Nanobody design against a Mesorhizobium YbjP/YqhG family protein

A phenylalanine sits on a helix at one side of this site, with one aspartate next to it and another a turn away. The rest of the site is mostly loops, where acidic residues mix with glycines and hydrophobic side chains. The target is a YbjP/YqhG family protein from Mesorhizobium, possibly a single domain of it, and the binder is a 126-residue nanobody. Every structure here is a prediction, and every binding outcome is inferred from those structures rather than measured.

Target sequence: MKTLSGPLLALAALLSQPAWAGPAADAVGYFYAEGIGMEADESSRDRFTGPARAYLDASDRAFDEREEICLDFGLAVDGQDFDPTEIASTLELDEAANDGAAIVVARFTNFGQPREIEWTLVEENGAWKVADIANEAAGWRVSQFVCE

Starting nanobody: QVQLQESGGGLVQAGGSLRLSCAASGGSIKTMPMAWFRQAPGKAREFAAGINWDGDYTDYEDSVKGRFTISRDNAKNTMYLQMNSLKPEDTAVYYCAARRRFWGRRHFAEIYFNYWGKGTQVTVSS

Modelled complex:
Amino acid sequence: MKTLSGPLLALAALLSQPAWAGPAADAVGYFYAEGIGMEADESSRDRFTGPARAYLDASDRAFDEREEICLDFGLAVDGQDFDPTEIASTLELDEAANDGAAIVVARFTNFGQPREIEWTLVEENGAWKVADIANEAAGWRVSQFVCE
Amino acid sequence: QVQLQESGGGLVQAGGSLRLSCAASGGSIKTMPMAWFRQAPGKAREFAAGINWDGDYTDYEDSVKGRFTISRDNAKNTMYLQMNSLKPEDTAVYYCAARRRFWGRRHFAEIYFNYWGKGTQVTVSS
Repeated sequence: MKTLSGPLLALAALLSQPAWAGPAADAVGYFYAEGIGMEADESSRDRFTGPARAYLDASDRAFDEREEICLDFGLAVDGQDFDPTEIASTLELDEAANDGAAIVVARFTNFGQPREIEWTLVEENGAWKVADIANEAAGWRVSQFVCE
Repeated sequence: QVQLQESGGGLVQAGGSLRLSCAASGGSIKTMPMAWFRQAPGKAREFAAGINWDGDYTDYEDSVKGRFTISRDNAKNTMYLQMNSLKPEDTAVYYCAARRRFWGRRHFAEIYFNYWGKGTQVTVSS
């Protein structure tokens, strides 16, 4: 029966959650949906580990103790602001995971500008946590940032 | 850490005006977007007005637009809310809030704010 292919496949795709991209990609996708703009917020800190967490903690201490700004842009979008609707409609997440480590590349546009953000994750106690963030085209990587 | 203290609330007749102040201590607000939120009895806290760190962008809830003016004086480490043409439905506890991160300056959802005052009561009688 050839009539099962088109509409049924479309309905199955709509019923399937995009989360099929994998659990590391899901952890990254949070920062482009429910957690957009929140990567540096203290409430998100438990989603981070390794050098990314260390840098964010140092950034908080620098601001709280010395009024010093270490982090001055949005890491997830590499920018000063974001359009949640445009990002949601253009987001693509590519996951490569092996043995409790993952690279997730987020591709999207923000205010018409293409972005490609590389997320490095490790699995800790059953949860995928962000250890590093980079924009290679712009030449930065959080693990290389310095904040006393 | 930055600590925020509201003042200027009180009882006022409908049609009157009040000016709220939010004084910051323990740190500077000069790099912080700030906002006023309000909570009417029995309702959720809602956004009223927001201002970015240098004052070049402001936003208002529709019901207060044209009547309320948010401003800041970074040299005095203080934010203000001038409230004109007050109505009984403006009765609420008013909270000032500040956000640690200056980027994302056009986003004033409550979730983005890290520092909060204790609130000041505004009561508008008919």

Residues are numbered sequentially along each chain, with no antibody numbering scheme. The helical phenylalanine is the target's F63, and its aspartates are D60 and D64. The starting binder meets the target through CDR1, near F63, E67 and I69, and through a long CDR3 that spans the helix and the loops. Each variant is built on the incumbent, the best design so far, and compared with it.

With H107W in CDR3, the predicted hold on the target is looser than the incumbent's. The binder's histidine hydrogen bonds to the target's D81 and the backbone of F82, while resting against F82 and P84. Tryptophan keeps the nonpolar contact but loses those bonds, and the binder's R101 and Y115 lose hydrogen bonds too. A bigger ring seems a poor substitute for well-placed polar atoms, and the swap is dropped.

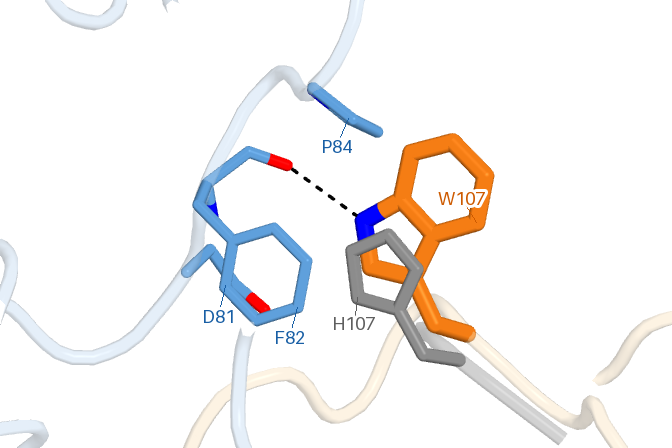
H107W beside the target's D81, F82 and P84, with the old side chain gray, the new one orange and target residues blue. Each close-up shows one of several predicted models, with close polar atoms joined by dashes; the text follows the consensus of the predictions, so the two can differ.

Once R100A and I111M are made in CDR3, the binder is expected to grip far more loosely. In the incumbent, R100 forms salt bridges with the target's D60 and D64 and lies against F63, while I111 touches the target's M38. The variant has no reliable placement, so its contacts cannot be read. Losing the charge is a plausible cause, but the swaps are not separated, and neither is kept.

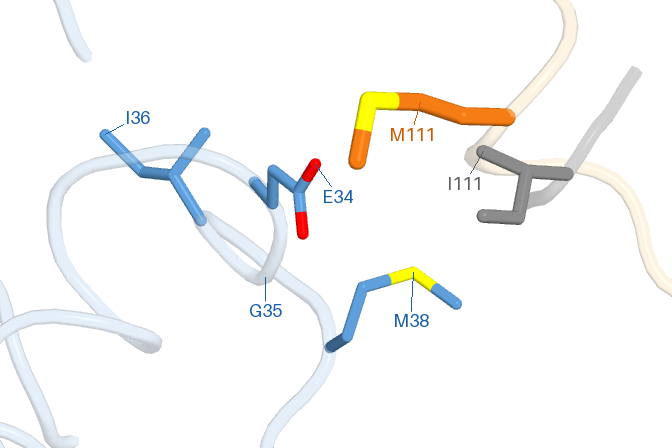
I111M with the target's E34, G35, I36 and M38.

S28K, in CDR1, leaves predicted binding about where it is. The serine's backbone hydrogen bonds to the target's E67, whereas the lysine simply lies against that glutamate. No salt bridge forms despite the opposite charges, and the incumbent keeps its serine.

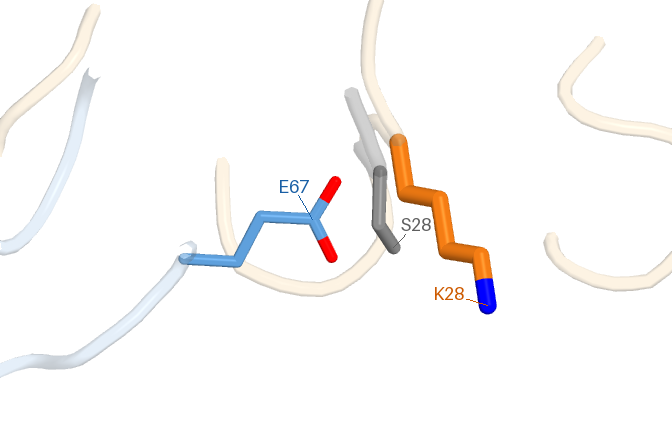
S28K next to the target's E67.

A variant carrying Y112G and Y115V is predicted to come out far behind the incumbent. In CDR3, Y112 hydrogen bonds to the backbone of the target's I36 and covers G37 and M38, while Y115 hydrogen bonds to the target's D64. With both rings and their hydroxyls removed, the binder finds no dependable position. The loss cannot be divided between the swaps, and both are discarded.

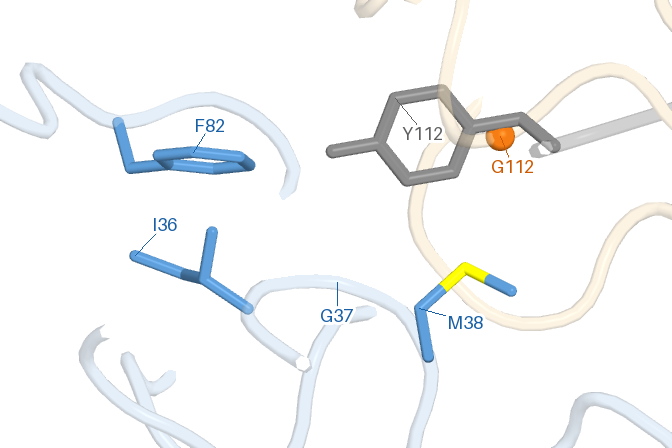
Y112G with the target's I36, G37, M38 and F82.

For R100L, F102S and G104L together, the prediction is much worse. These CDR3 swaps remove the arginine that pairs with the target's D60 and D64, shrink the ring lying on I69 and D72, and add bulk where the binder's backbone bonds to that of Q80. Any of them could contribute, and the modelled complex is too uncertain to say which. The incumbent stays.

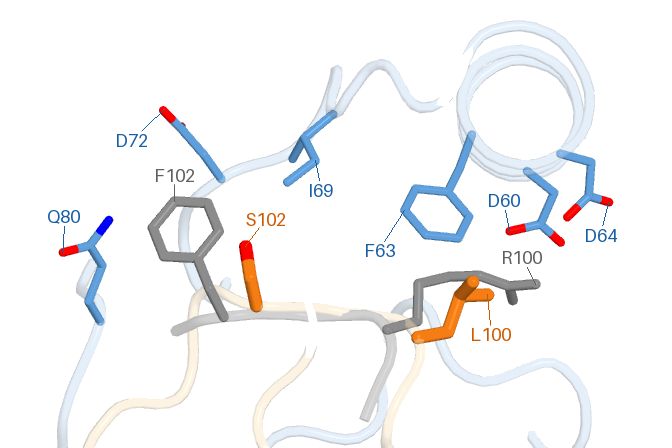
R100L and F102S among the target's D60, F63, D64, I69, D72 and Q80.

Against the incumbent, the variant with R105A, N114R and Y115M has a far looser predicted hold. At binder position 114, a hydrogen bond to the target's D41 gives way to a salt bridge with it, contact with E42 and a hydrogen bond to S43. However, M115 loses the tyrosine's bond to D64, A105 loses a faint contact with Q80 and D81, and the binder's R101 leaves the target's A40. A new salt bridge evidently does not guarantee a better interface, and all three swaps are set aside.

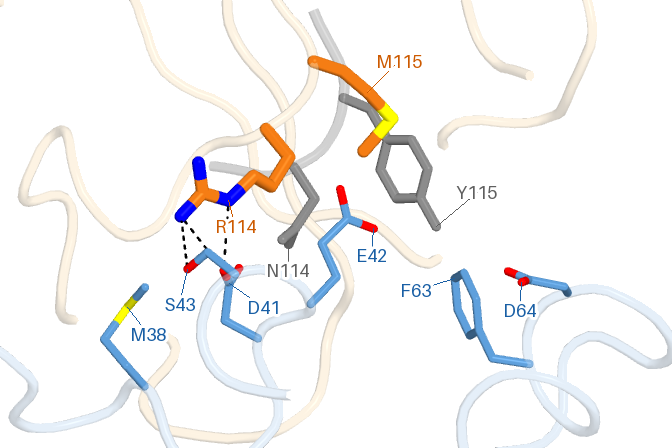
N114R and Y115M with the target's M38, D41, E42, S43, F63 and D64.

With W103I, the modelled grip is far weaker than the incumbent's. This CDR3 tryptophan lies against the target's A40, D72, F73, G74 and Q80, whereas isoleucine reaches only G37. The broad, flat indole probably spans these loops in a way that a small branched side chain cannot, so hydrophobicity alone seems insufficient. The tryptophan stays.

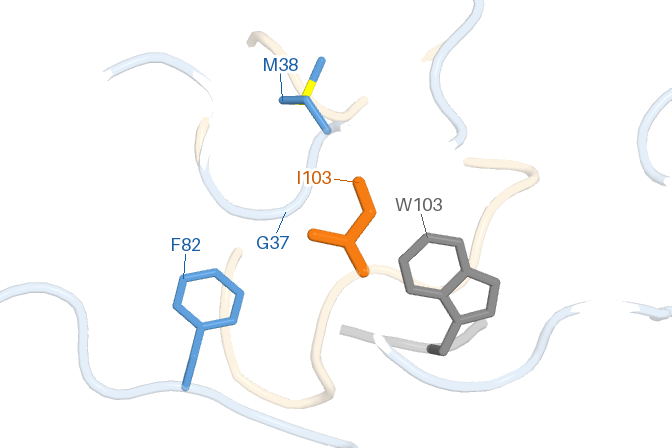
W103I near the target's G37, M38 and F82, with the old binder laid onto the new pose.

Y112R is predicted to weaken binding. The arginine still touches the target's M38 and hydrogen bonds to the backbone of G37, but it gives up the tyrosine's bond to I36 and its close fit over G37. The binder's N114 also loses its bond to the target's D41. A flexible chain appears to replace the ring only in part, and the swap is not kept.

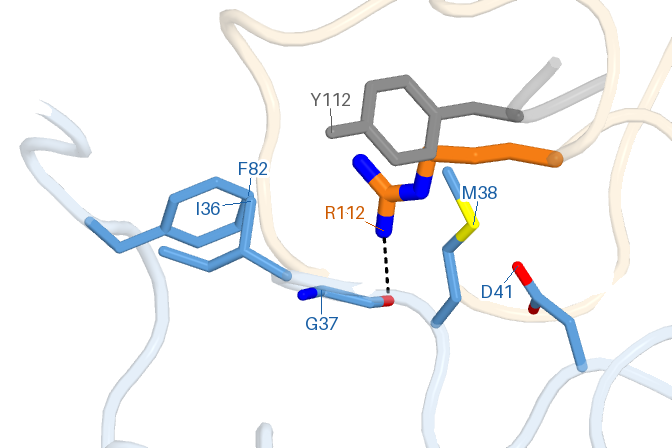
Y112R with the target's I36, G37, M38, D41 and F82.

Combining S28T, H107L and Y112R should, by the prediction, put the binder well behind the incumbent. Leucine cannot make the histidine's hydrogen bonds to the target's D81 and F82, and Y112R is already unfavorable alone. The threonine replaces the CDR1 serine beside the target's E67, with unknown effect. No trustworthy arrangement of the complex emerges, and none of the swaps is retained.

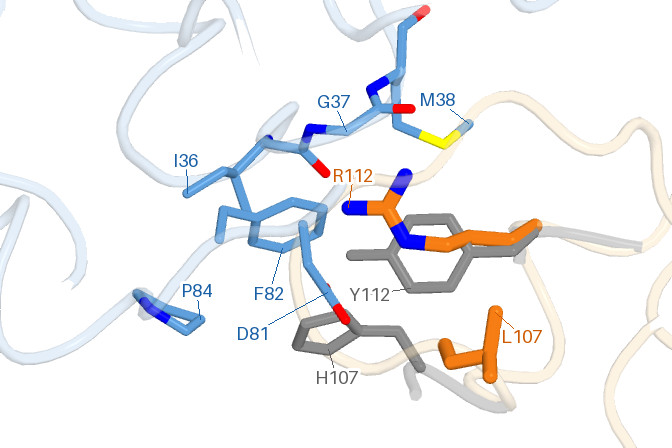
Y112R and H107L near the target's I36, G37, M38, D81, F82 and P84, with the variant laid onto the earlier design's pose.

The computed verdict on R100L with F102Q is much worse. The binder gives up the charge that meets the target's D60 and D64, and a polar amide replaces the ring against I69. Either could be costly, but with no settled binding position their shares are unknown. The incumbent is unchanged.

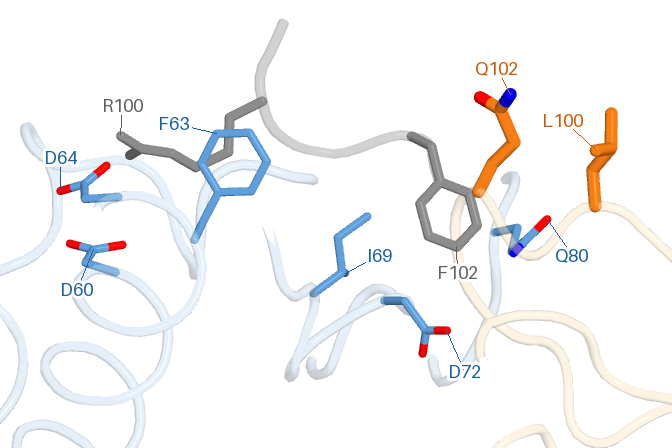
F102Q and R100L with the target's D60, F63, D64, I69, D72 and Q80.

With G27Y, T31I and I111K, the predicted hold is firmer than the incumbent's. In CDR1, where glycine only grazes the target's E67, Y27 lies against E67 and F63 and hydrogen bonds to the F63 backbone. I31 keeps the threonine's contact with I69 and extends it to F63. In CDR3, K111 still touches the target's M38 and adds a hydrogen bond to the backbone of E34.

The gain comes despite the loss of the binder's hydrogen bonds from S28 to the target's E67 and from Y115 to D64. Fuller burial of F63 is a reasonable explanation, though no single swap can take the credit. All three enter the new incumbent.

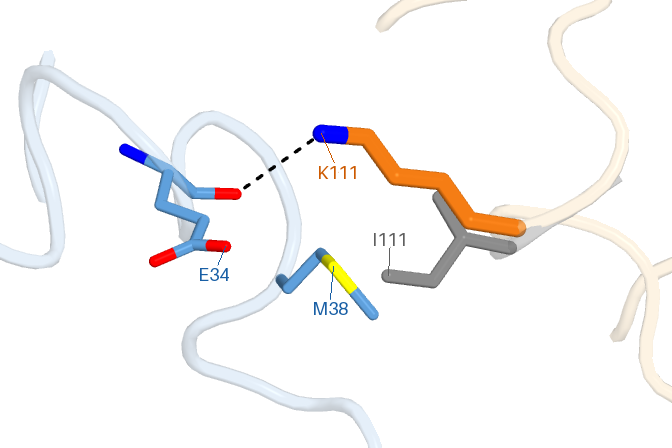
I111K beside the target's E34 and M38.

Once F102M is made, the binder is expected to grip more tightly than the incumbent. Methionine keeps the contact with the target's I69 and gives up the one with D72. The neighboring binder residue, R101, moves its hydrogen bond from the backbone of the target's A40 to that of G37 and no longer sits close to the like-charged R45. A flexible nonpolar side chain may let CDR3 settle more comfortably, though the contacts do not establish that. The swap is carried forward.

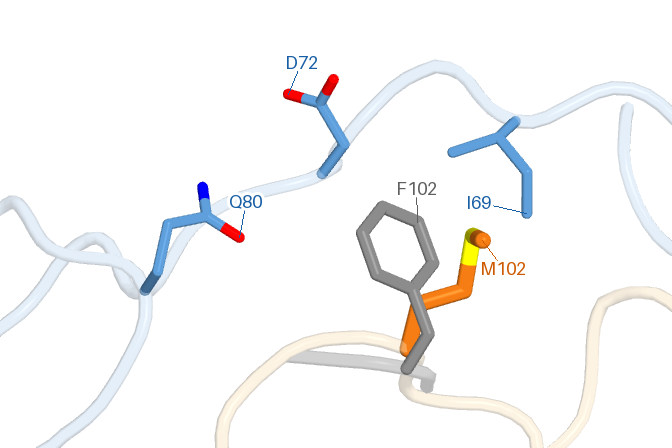
F102M with the target's I69, D72 and Q80.

R99E makes little difference to predicted binding. Neither side chain at this CDR3 position has a lasting contact with the target, which probably explains why a charge reversal is tolerated so near an acidic site. The incumbent keeps R99.

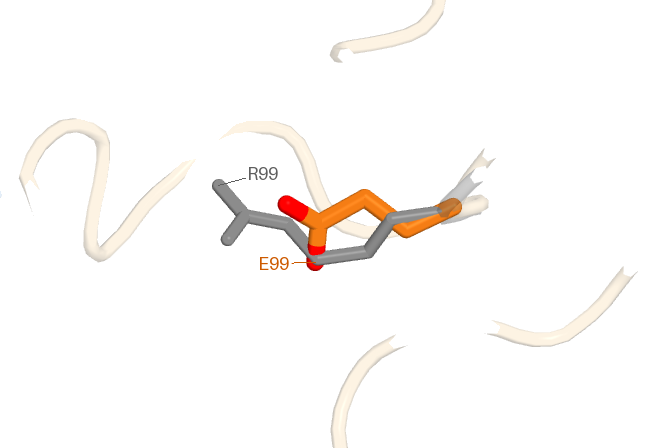
R99E, with no target residue close enough to be drawn.

R100N is expected to finish far behind the incumbent. Asparagine still touches the target's F63, but the salt bridges to D60 and D64 are gone, and the binder's Y27 loses its bond to the F63 backbone. A new salt bridge from the binder's R101 to the target's D41 does not make up the difference. This lone swap suggests that a short, neutral polar group cannot do the arginine's job, and it is dropped.

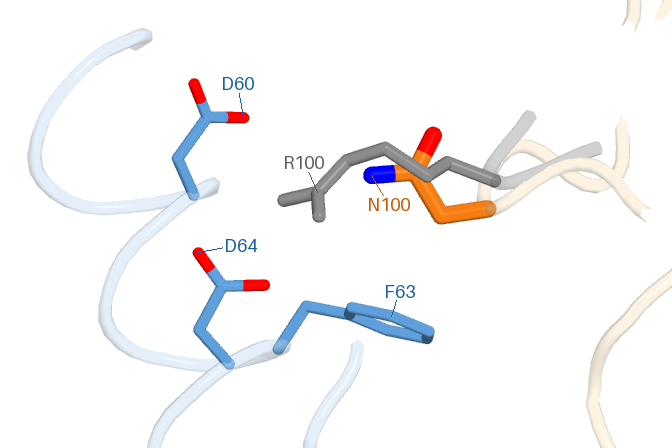
R100N facing the target's D60, F63 and D64.

In a word, the prediction for G104N with R106H is better. N104 preserves the glycine's backbone bond to the target's Q80, adds a hydrogen bond to the backbone of G37 and rests against F82. H106 keeps the arginine's backbone bond and contact with the target's D81 and adds further hydrogen bonding to it. The binder's R101 returns from G37 to A40, near R45 again, so that like-charge approach is apparently tolerable. The added polar contacts plausibly explain the gain, which belongs to the pair, and both swaps join the incumbent.

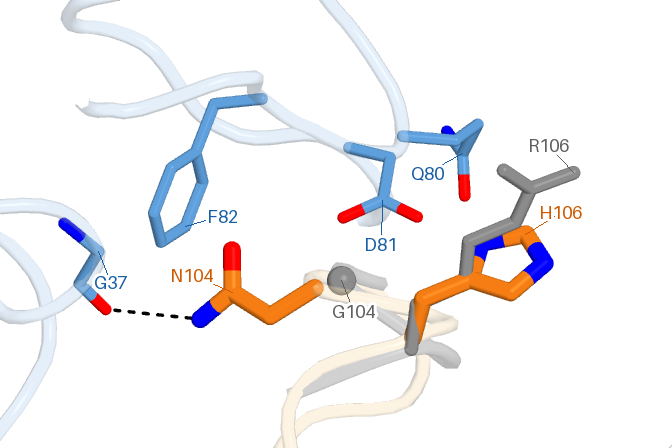
G104N and R106H with the target's G37, Q80, D81 and F82.

The Y112S variant's modelled hold is far looser than the incumbent's. Serine retains a hydroxyl, but it loses the target's I36, G37 and M38 and only brushes D41. Other contacts shift as well, with the binder's M102 leaving the target's I69 and R105 losing its bond to Q80. Since the longer arginine costs less in the earlier design, reach and surface coverage probably both matter here. The tyrosine stays.

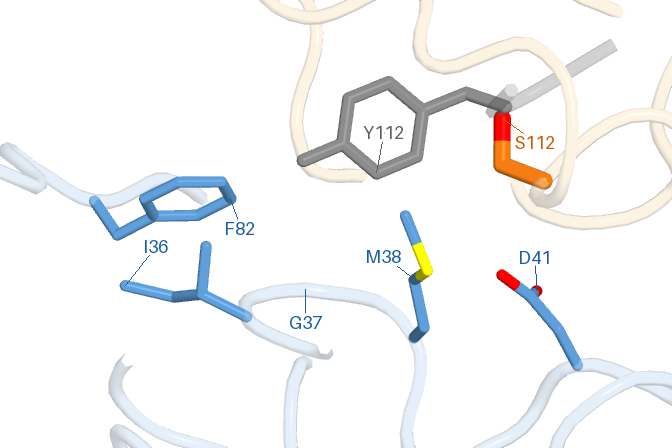
Y112S with the target's I36, G37, M38, D41 and F82.

With R100I, the binder is predicted to grip much more loosely. Isoleucine keeps the contact with the target's F63 and loses the salt bridges to D60 and D64, with no other contact changing. This is the cleanest sign that the charge matters, and it fits the poor showing of every variant lacking this arginine. The swap is discarded.

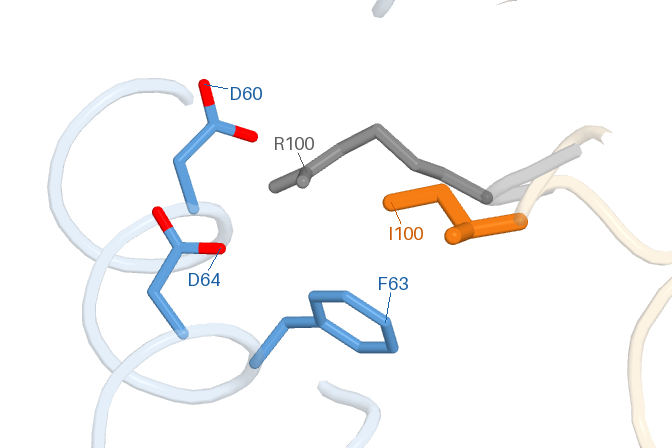
R100I facing the target's D60, F63 and D64.

W103F and H107Y together weaken predicted binding sharply. Phenylalanine still meets the target's D72, F73 and G74 but falls short of A40, L71 and Q80. Tyrosine only skims F82, losing the histidine's hydrogen bonds and its contact with P84, and the binder's N104 loses its bond to the target's G37. Either swap could be responsible, but staying aromatic at both positions is not enough. Neither is kept.

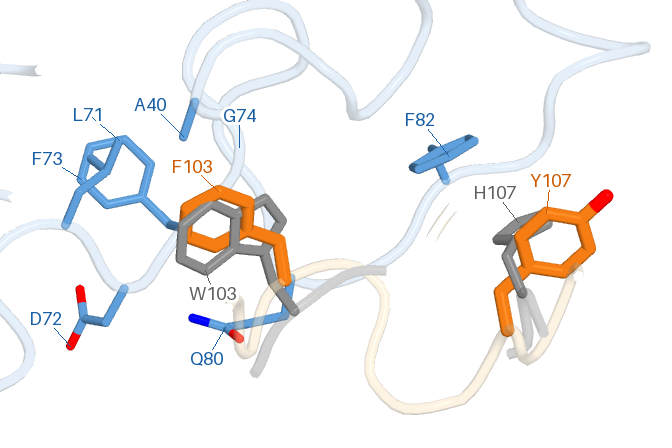
W103F and H107Y with the target's A40, L71, D72, F73, G74, Q80 and F82.

The best design overall carries G27Y, T31I, F102M, G104N, R106H and I111K. It is predicted to bind far better than the starting nanobody, and its interface is modelled with confidence.

Final nanobody: QVQLQESGGGLVQAGGSLRLSCAASGYSIKIMPMAWFRQAPGKAREFAAGINWDGDYTDYEDSVKGRFTISRDNAKNTMYLQMNSLKPEDTAVYYCAARRRMWNRHHFAEKYFNYWGKGTQVTVSS

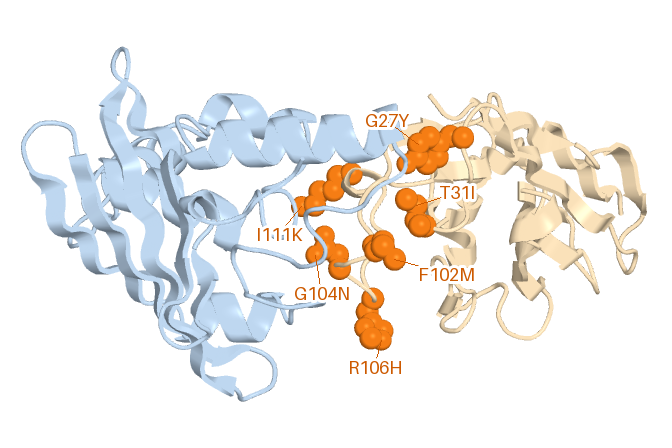
The whole final complex, with the target pale blue, the binder pale orange and the side chains that differ from the start as orange spheres.

The predictions favor a binder anchored by three CDR3 side chains: arginine at 100 for the target's D60 and D64, tryptophan at 103 across A40, L71 to G74 and Q80, and tyrosine at 112 along I36 to M38. They also favor histidine at binder position 107, where it bonds to the target's D81 and the F82 backbone. Around that core, they prefer a flexible nonpolar methionine at 102 against the target's I69. Two sets of binder residues are supported only as groups: Y27 and I31 around the target's F63 together with K111 near E34, and the polar pair N104 and H106 at G37, Q80 and D81.

The predictions argue against neutralizing binder position 100, shrinking 103 or 112, or putting a larger ring at 107. Extra positive charge brings no automatic reward on this acidic surface, and the swaps S28K and R99E change little. Charge seems to count where it meets specific partners, as the binder's R100 does on the helix.